# Fitting a nanobody to a Bacillota response regulator

A surface made of loops and helices poses a mixed chemical problem. Polar groups that lose their water need new hydrogen-bond partners, while nonpolar groups need neighbours of a matching shape. Here a nanobody faces such a site on a response regulator from Bacillota. All the structures and binding effects below come from computation, and none from experiment.

The target sequence is: MEGFCLLCVSRSDRAGKQKRDISGISEKLEGKRILLAEDNDLNAEIAETLLEEMKAEVIRAEDGSMCVDKLKEKPEGYFDMILMDIQMPNINGYTATKMIRGLKDSKAQIPIIAMTANAYEEDRQKAHEAGMNGFIAKPLDVDEMIRVLGEIMKTGE

The starting nanobody is: DVQLVESGGGLVQPGGSLRLSCAASGRTESIIAMGWFRQAPGKEREFVVAIVNSYVLIDAVSLEGRFTISRDNAKNTVYLQINSLRPEDTAVYYCASIRPGESGDVFDANDFNYWGQGTLVTVSS

The two are predicted to dock like this:
Amino acid sequence: MEGFCLLCVSRSDRAGKQKRDISGISEKLEGKRILLAEDNDLNAEIAETLLEEMKAEVIRAEDGSMCVDKLKEKPEGYFDMILMDIQMPNINGYTATKMIRGLKDSKAQIPIIAMTANAYEEDRQKAHEAGMNGFIAKPLDVDEMIRVLGEIMKTGE
Amino acid sequence: DVQLVESGGGLVQPGGSLRLSCAASGRTESIIAMGWFRQAPGKEREFVVAIVNSYVLIDAVSLEGRFTISRDNAKNTVYLQINSLRPEDTAVYYCASIRPGESGDVFDANDFNYWGQGTLVTVSS
Repeated sequence: MEGFCLLCVSRSDRAGKQKRDISGISEKLEGKRILLAEDNDLNAEIAETLLEEMKAEVIRAEDGSMCVDKLKEKPEGYFDMILMDIQMPNINGYTATKMIRGLKDSKAQIPIIAMTANAYEEDRQKAHEAGMNGFIAKPLDVDEMIRVLGEIMKTGE
Repeated sequence: DVQLVESGGGLVQPGGSLRLSCAASGRTESIIAMGWFRQAPGKEREFVVAIVNSYVLIDAVSLEGRFTISRDNAKNTVYLQINSLRPEDTAVYYCASIRPGESGDVFDANDFNYWGQGTLVTVSS
């Protein structure tokens, strides 16, 4: 007969500060669907965990071609944004972005955020020229993610 | 390693057509991305078209309607059909590929590892 009160006891008082640290971005991301293009299983698990803590639904593509395929398979508006790793086998995130920008419907306008280990100015310029809307440096930093995702979610300006 | 051999260049009149071929040989397993670049006299090499698996990436503003690309995976060969040729299409056309498994931007010539020797297309004025 154990277990009923454990749920009540596990509700701790830490929620105030922790909840405030991510509650703003979680309100914007709840109900949103993010397509994650990442070929490395560990990096994908880290990104998925962080985004799901922020209340987003995450669907992974294991390379750039698969990312384009998954976007095309779903109706317009099914995905709200893409997190795109730059360094993927065969085609990189720049090529995948240019393929997406060439689509004929509203999917071509989807927000795309680069994930890159190289944050040199030339890489930022190249991502912008490919049609990417923002960056997050790897290894992933929660505060940077909140900042960048928050800027992207200012849709309708 | 991979060897690329272009063929099909030549002298044509404006409005004519040419079909370029690029045959790949050697270690060609899993070549995913192949592309065409061209270089006119005195100019830098410029992107024409790439094929990634079944996806075609082309500069639609510059080349729309005149260039058709196809791929024969059994022969490891890419074909570039050029119709309605214009004097400004005069260039050496290069076939290129990205080493299988490597990360590359198909619009950036610097990311291509293997290059053919080129085939000259001359459109008479």

Residues are numbered sequentially along each chain, without an antibody numbering scheme. Each step makes one or more swaps in the parent sequence, meaning the best design so far, and is judged against it.

## CDR2 of the binder

The starting nanobody has no reliable modelled pose, so its Ile58, in CDR2, has no known partner. Could changing Ile58 to Tyr weaken the interaction? Unlikely; it is predicted to strengthen it, and Tyr58 enters the parent sequence. A pose now emerges, yet the tyrosine makes no steady contact with the target. Contacts do not explain the gain, which may come from an effect on the shape of CDR2.

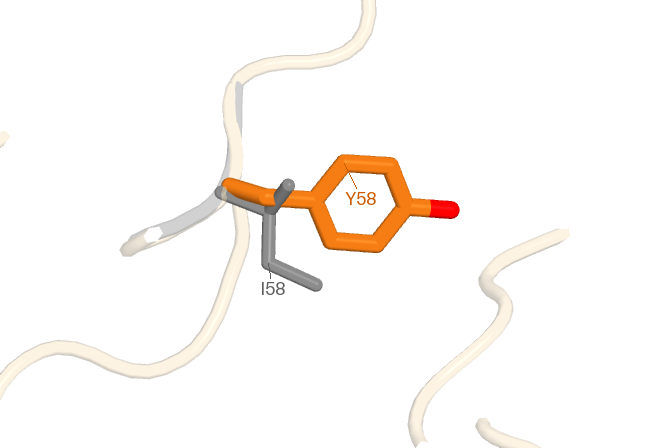
Ile58 to Tyr, with the old side chain in gray overlaid on the new in orange; target residues, blue in these close-ups, are too distant to be drawn here. Here and below, any dashes link polar atoms that lie close in one sampled model; the text counts only contacts that most of the models share.

The binder's Val52, also in CDR2, rests against Asn90 and Ile91 in a target loop. Would the Val52 to Leu variant bind more weakly or more strongly? Much more weakly, by prediction, so Val52 stays. The variant has no dependable pose. Leucine is just as nonpolar but longer and differently branched, which suggests that the space fits valine closely.

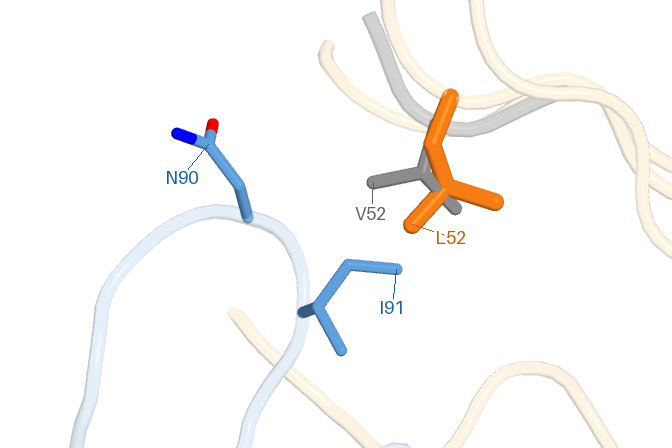
Val52 to Leu, overlaid on the parent's pose beside the target's Asn90 and Ile91.

## CDR3 and the target loop

In CDR3, the backbone of Gly104 hydrogen-bonds to the target's Asn92 and Thr95. Is Gly104 to Ser likely to strengthen binding? Yes, the prediction improves, and the swap is kept. Ser104 pairs its backbone with the backbone of the target's Asn90 and Asn92, while the binder's Ser103 gains a hydrogen bond to the target's Gln87. Serine is less flexible than glycine and may hold CDR3 in a shape that suits this loop.

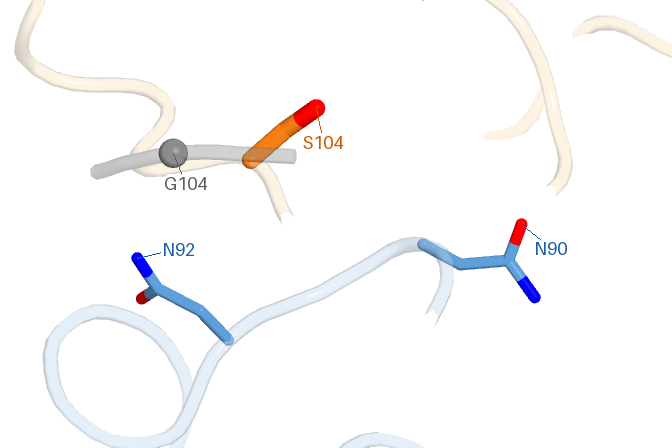
Gly104 to Ser, with the target's Asn90 and Asn92.

Elsewhere in CDR3, Pro100 only grazes the target's Asn90, and Phe112 has no steady partner. Would changing Pro100 to Lys and Phe112 to Tyr give a better binder? Yes, a better predicted binder, and both swaps carry forward. Lys100 still only grazes Asn90, and Tyr112 makes no lasting contact. In CDR2, however, Tyr55 gains a hydrogen bond to the target's Asp69, while Val52 loses a contact with the target's Met99. The benefit seems indirect and cannot be assigned to either swap.

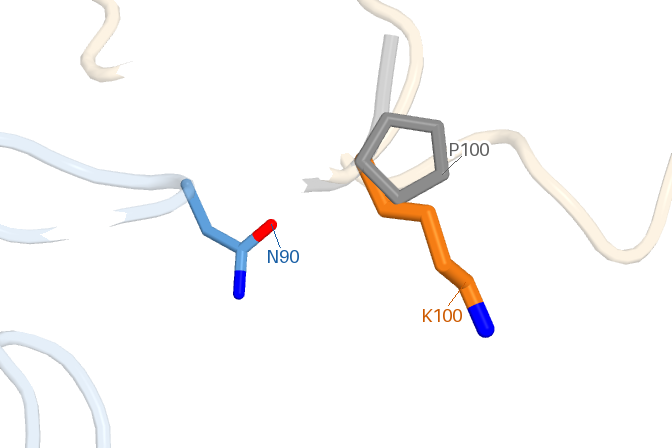
Pro100 to Lys, beside the target's Asn90.

## The helix face and the middle of CDR3

The binder's Tyr55 lies against Val68, Lys72 and Met99 on the target's helices and hydrogen-bonds to Asp69. Ile32, in CDR1, leans on the target's Asn90. Is binding tighter or looser after Ile32 to Val and Tyr55 to Asn? Looser, as modelled, and neither is kept. Val32 still touches Asn90. Asn55 hydrogen-bonds to Lys72 and touches Met99, but gives up Val68 and Asp69. A small polar side chain may cover this partly nonpolar face poorly, though the shorter residue at 32 could also be responsible.

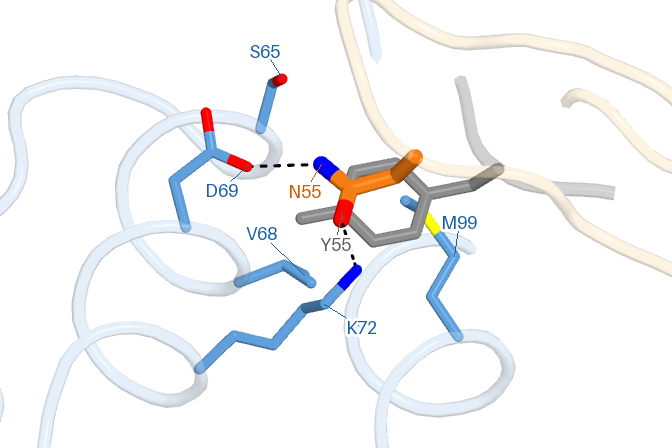
Tyr55 to Asn, with the target's Ser65, Val68, Asp69, Lys72 and Met99.

The binder's Ser104 pairs through its backbone with the target's Asn90 and Asn92. Could Ser104 to Gln weaken the interaction? Yes, the predicted loss is large, so serine remains. The backbone pairing survives, and the binder even adds packing of Tyr55 on Asp69 and of Phe107 on Thr95. Its Ser103, though, loses the bond to the target's Gln87. The longer side chain may nudge CDR3 out of its preferred position.

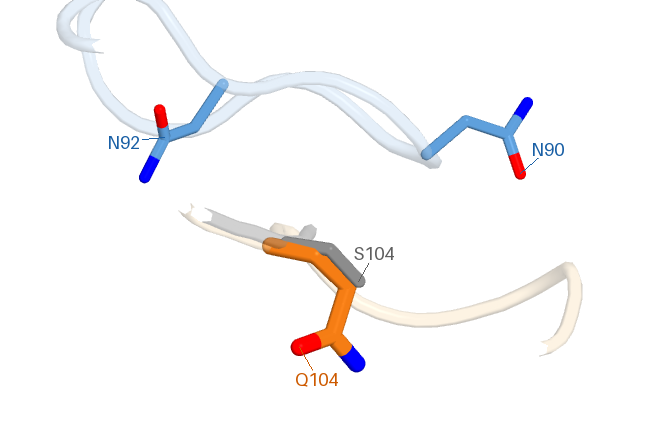
Ser104 to Gln, with the target's Asn90 and Asn92.

The binder's Met34 in CDR1 and Ser54 in CDR2 have no steady target contacts, while Tyr55 still meets Val68, Asp69, Lys72 and Met99. Would a variant with Met34 to Ser, Ser54 to Asp and Tyr55 to Ile bind more weakly or more strongly? More strongly, the model suggests, and all three join the parent sequence.

Ser34 and Asp54 have no steady partners either. Ile55 touches only the target's Met99, and the binder's Val52 regains its contact with that methionine. Compact nonpolar packing around Met99 may matter more than tyrosine's wider reach, although no swap here is tested alone.

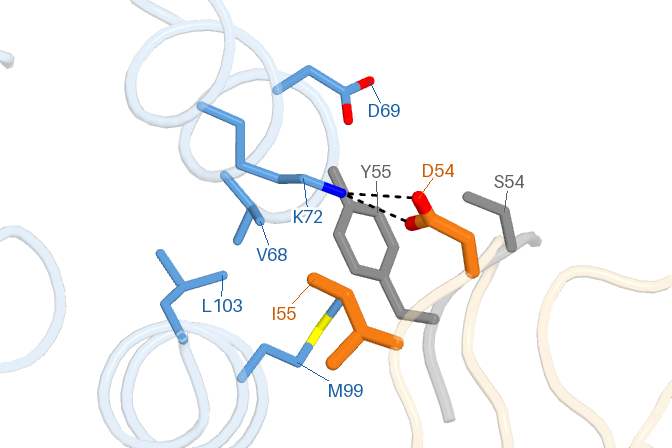
Tyr55 to Ile and Ser54 to Asp, with the target's Val68, Asp69, Lys72, Met99 and Leu103.

In CDR3, Ser103 hydrogen-bonds to the target's Gln87 and the backbone of Met88, Ser104 pairs with Asn90 and Asn92, and Phe107 lies against Lys98. Are Ser103 to Arg, Ser104 to Ala and Phe107 to Ile together likely to strengthen binding? No, they are predicted to weaken it, and all are dropped.

Arg103 forms a salt bridge with the target's Asp39, bonds to the backbone of Gln87 and rests on Met88 and Pro89. The binder's Asp105 also gains a salt bridge to Lys98, and its Ile55 reaches Lys72. But Ala104 and Gly101 both lose their backbone pairing with Asn90, and Ile107 only brushes Lys98. Exposed salt bridges compete with water and probably cannot repay those losses.

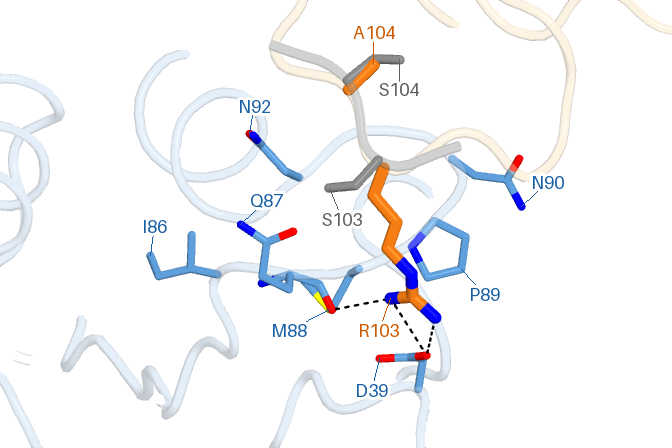
Ser103 to Arg and Ser104 to Ala, with the target's Asp39, Ile86 through Asn90, and Asn92.

## Around the target's Asn90

The backbone of the binder's Gly101 hydrogen-bonds to both the backbone and the side chain of the target's Asn90. Would Gly101 to Ile give a better binder? No, a far worse one is predicted, and glycine stays. No convincing pose remains. Glycine permits close approach and unusual backbone angles, and a branched side chain probably interferes with one or both.

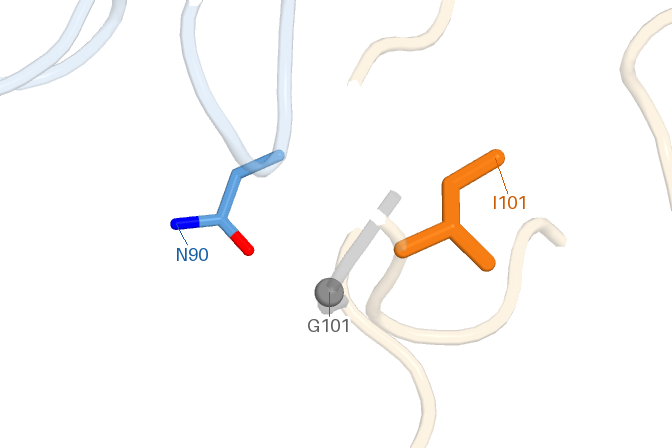
Gly101 to Ile, beside the target's Asn90.

The binder's Ser30, in CDR1, has no steady partner, and Lys100 only skims the target's Asn90. Is binding tighter or looser after Ser30 to Thr and Lys100 to Glu? Neither, really: the prediction is about level, and the parent sequence stands. Thr30 finds no lasting contact, and Glu100 skims Asn90 as lysine does. Both side chains seem peripheral to the interface.

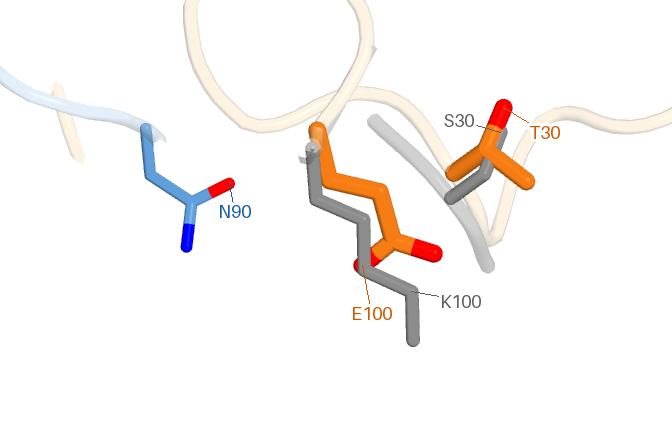
Lys100 to Glu and Ser30 to Thr, with the target's Asn90.

The binder's Ile32 sits against the target's Asn90, and Asp105 in CDR3 hydrogen-bonds to the target's Thr95. Could Ile32 to Ser with Asp105 to Ser weaken the interaction? Yes, severely in the prediction, so the pair is discarded. The model no longer places the binder with confidence. Serine offers less packing surface than isoleucine and lacks aspartate's charge and reach, so either swap could account for the loss.

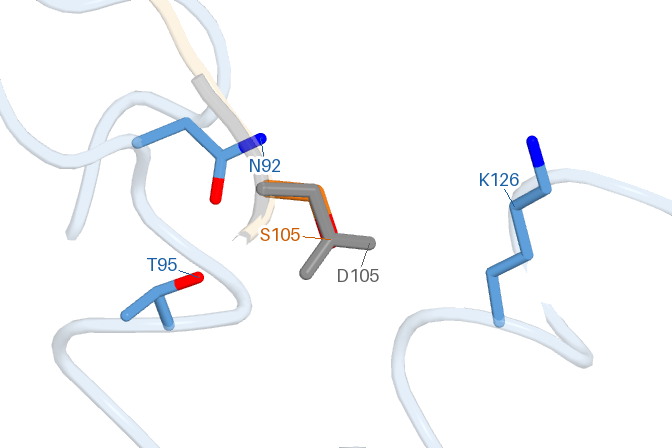
Asp105 to Ser, with the target's Asn92, Thr95 and Lys126.

The binder's Ile32 and Gly101 both meet the target's Asn90, whereas Asp54 has no steady contact. Would combining Ile32 to Ser, Asp54 to Asn and Gly101 to Ala make binding weaker or stronger? The expected binding is far weaker, and the parent sequence is unchanged. Again there is no reliable pose. Even a methyl group at 101 may crowd Asn90, but Ser32 appears in the previous step too, so the cause is unresolved.

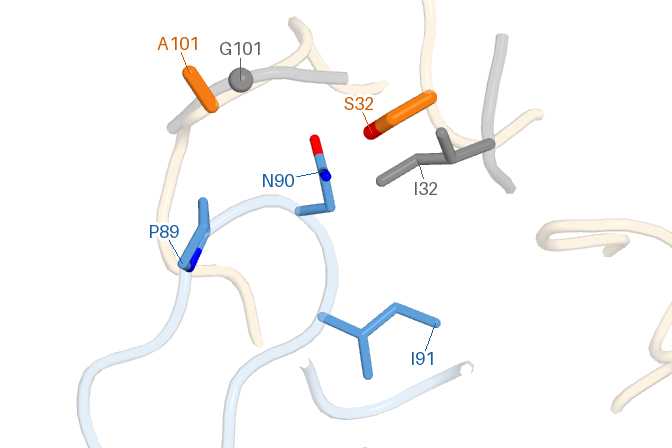
Gly101 to Ala and Ile32 to Ser, with the target's Pro89, Asn90 and Ile91.

## The target's Met99 and the adjoining loop

The binder's Val52 now nestles against the target's Ile91 and Met99. In CDR3, Glu102 pairs backbones with Asn90, and Asp105 bonds to Thr95. Are Val52 to Ile, Glu102 to Gln and Asp105 to Thr likely to strengthen binding? No, predicted binding falls sharply, and none is retained. The pose becomes uncertain. As with leucine, an extra carbon at 52 may not fit, but removing the two negative charges could matter as much.

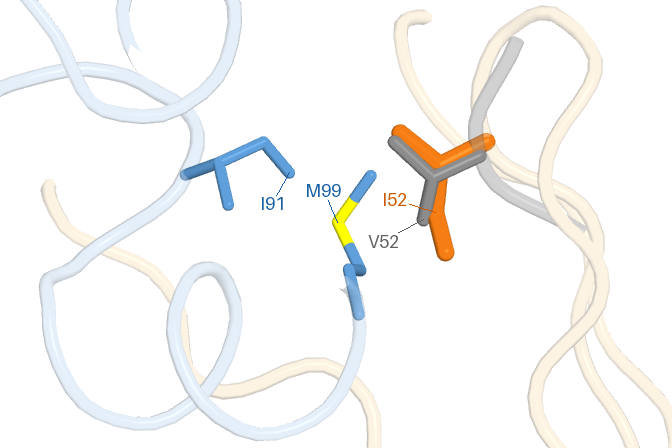
Val52 to Ile, with the target's Ile91 and Met99.

The binder's Ser103 hydrogen-bonds to the target's Gln87 and the backbone of Met88. Would Ser103 to Ile alone give a better binder? No, a much worse one by prediction, so serine is kept. The variant has no settled pose. Isoleucine has no hydroxyl to offer and would put nonpolar bulk against polar groups, which is the likely cost.

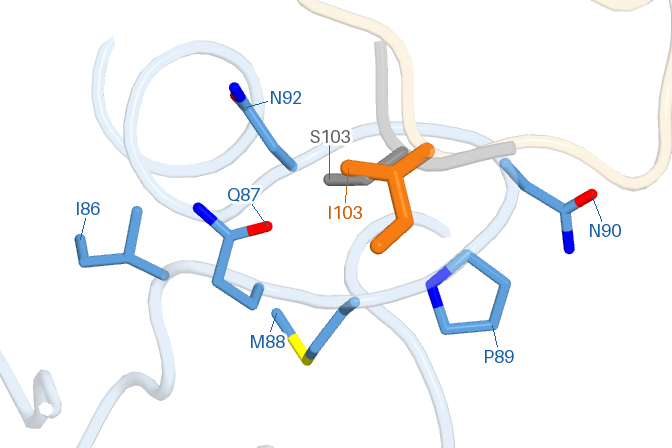
Ser103 to Ile, with the target's Ile86 through Asn90, and Asn92.

Leu57, in the binder's CDR2, presses on the target's Met99. Is binding tighter or looser after Leu57 to Trp? Much looser in the model, and leucine stays. No trustworthy pose is found. Tryptophan can pack well with methionine, but its broad, rigid rings are probably too large for this spot against the helix.

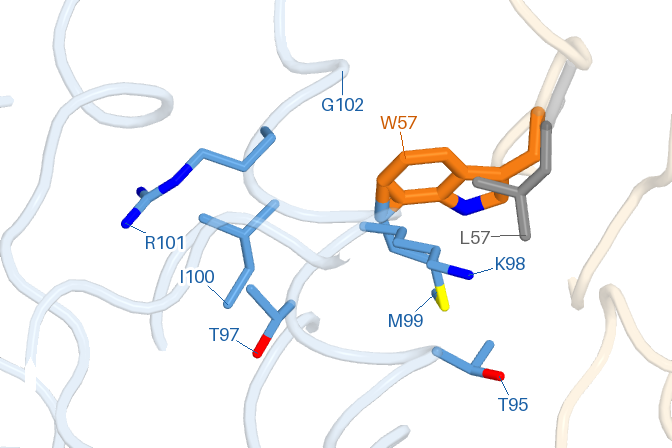
Leu57 to Trp, with the target's Thr95 and Thr97 through Gly102.

The binder's Lys100 makes only glancing contact with the target's Asn90. Could Lys100 to Glu, this time alone, weaken the interaction? Unlikely; predicted binding stays similar, and the parent sequence keeps lysine. Glu100 makes the same glancing contact. Since reversing the charge changes so little, this position probably has no important charged partner.

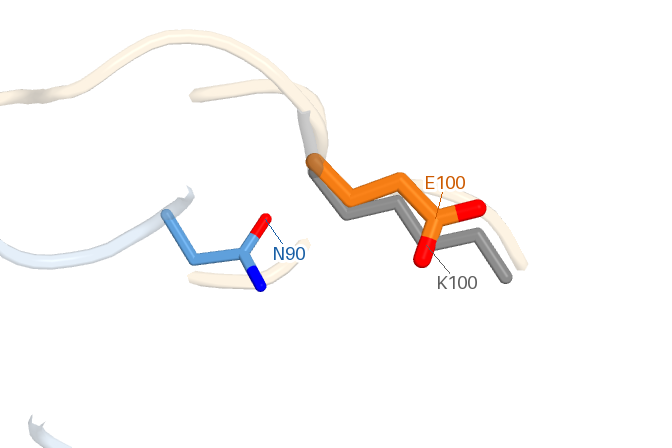
Lys100 to Glu, beside the target's Asn90.

## What this target wants from a binder

The best design carries Ser34, Asp54, Ile55, Tyr58, Lys100, Ser104 and Tyr112. Its predicted binding is far better than that of the start, though the modelled interface is only moderately confident.

Its sequence is: DVQLVESGGGLVQPGGSLRLSCAASGRTESIIASGWFRQAPGKEREFVVAIVNDIVLYDAVSLEGRFTISRDNAKNTVYLQINSLRPEDTAVYYCASIRKGESSDVFDANDYNYWGQGTLVTVSS

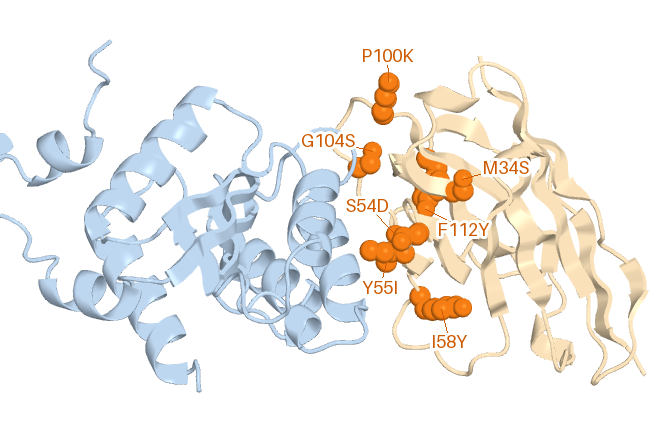
The final complex, with the target in pale blue, the binder in pale orange and the side chains that differ from the start as orange spheres.

The predictions favor a CDR3 that lies backbone to backbone with the target loop, pairing binder residues 101, 102 and 104 with Asn90, and 104 with Asn92 as well. They favor glycine at 101, a small polar serine at 103 for Gln87 and Met88, and serine at 104. The binder's Ile32 supports this region by packing on Asn90. On the adjacent target helix, the binder's Asp105 and Val106 hold Thr95 and its Phe107 covers Lys98, although their individual importance is untested.

Around the target's Met99, the predictions favor medium-sized nonpolar side chains: the binder's Val52, which also meets Ile91, together with Ile55 and Leu57. Position 100 accepts either charge, and Tyr58 appears to help without steadily touching the target. The changes to avoid are added bulk at binder positions 52, 57, 101, 103 and 104, and new salt bridges that come at the expense of backbone pairing with the target's Asn90.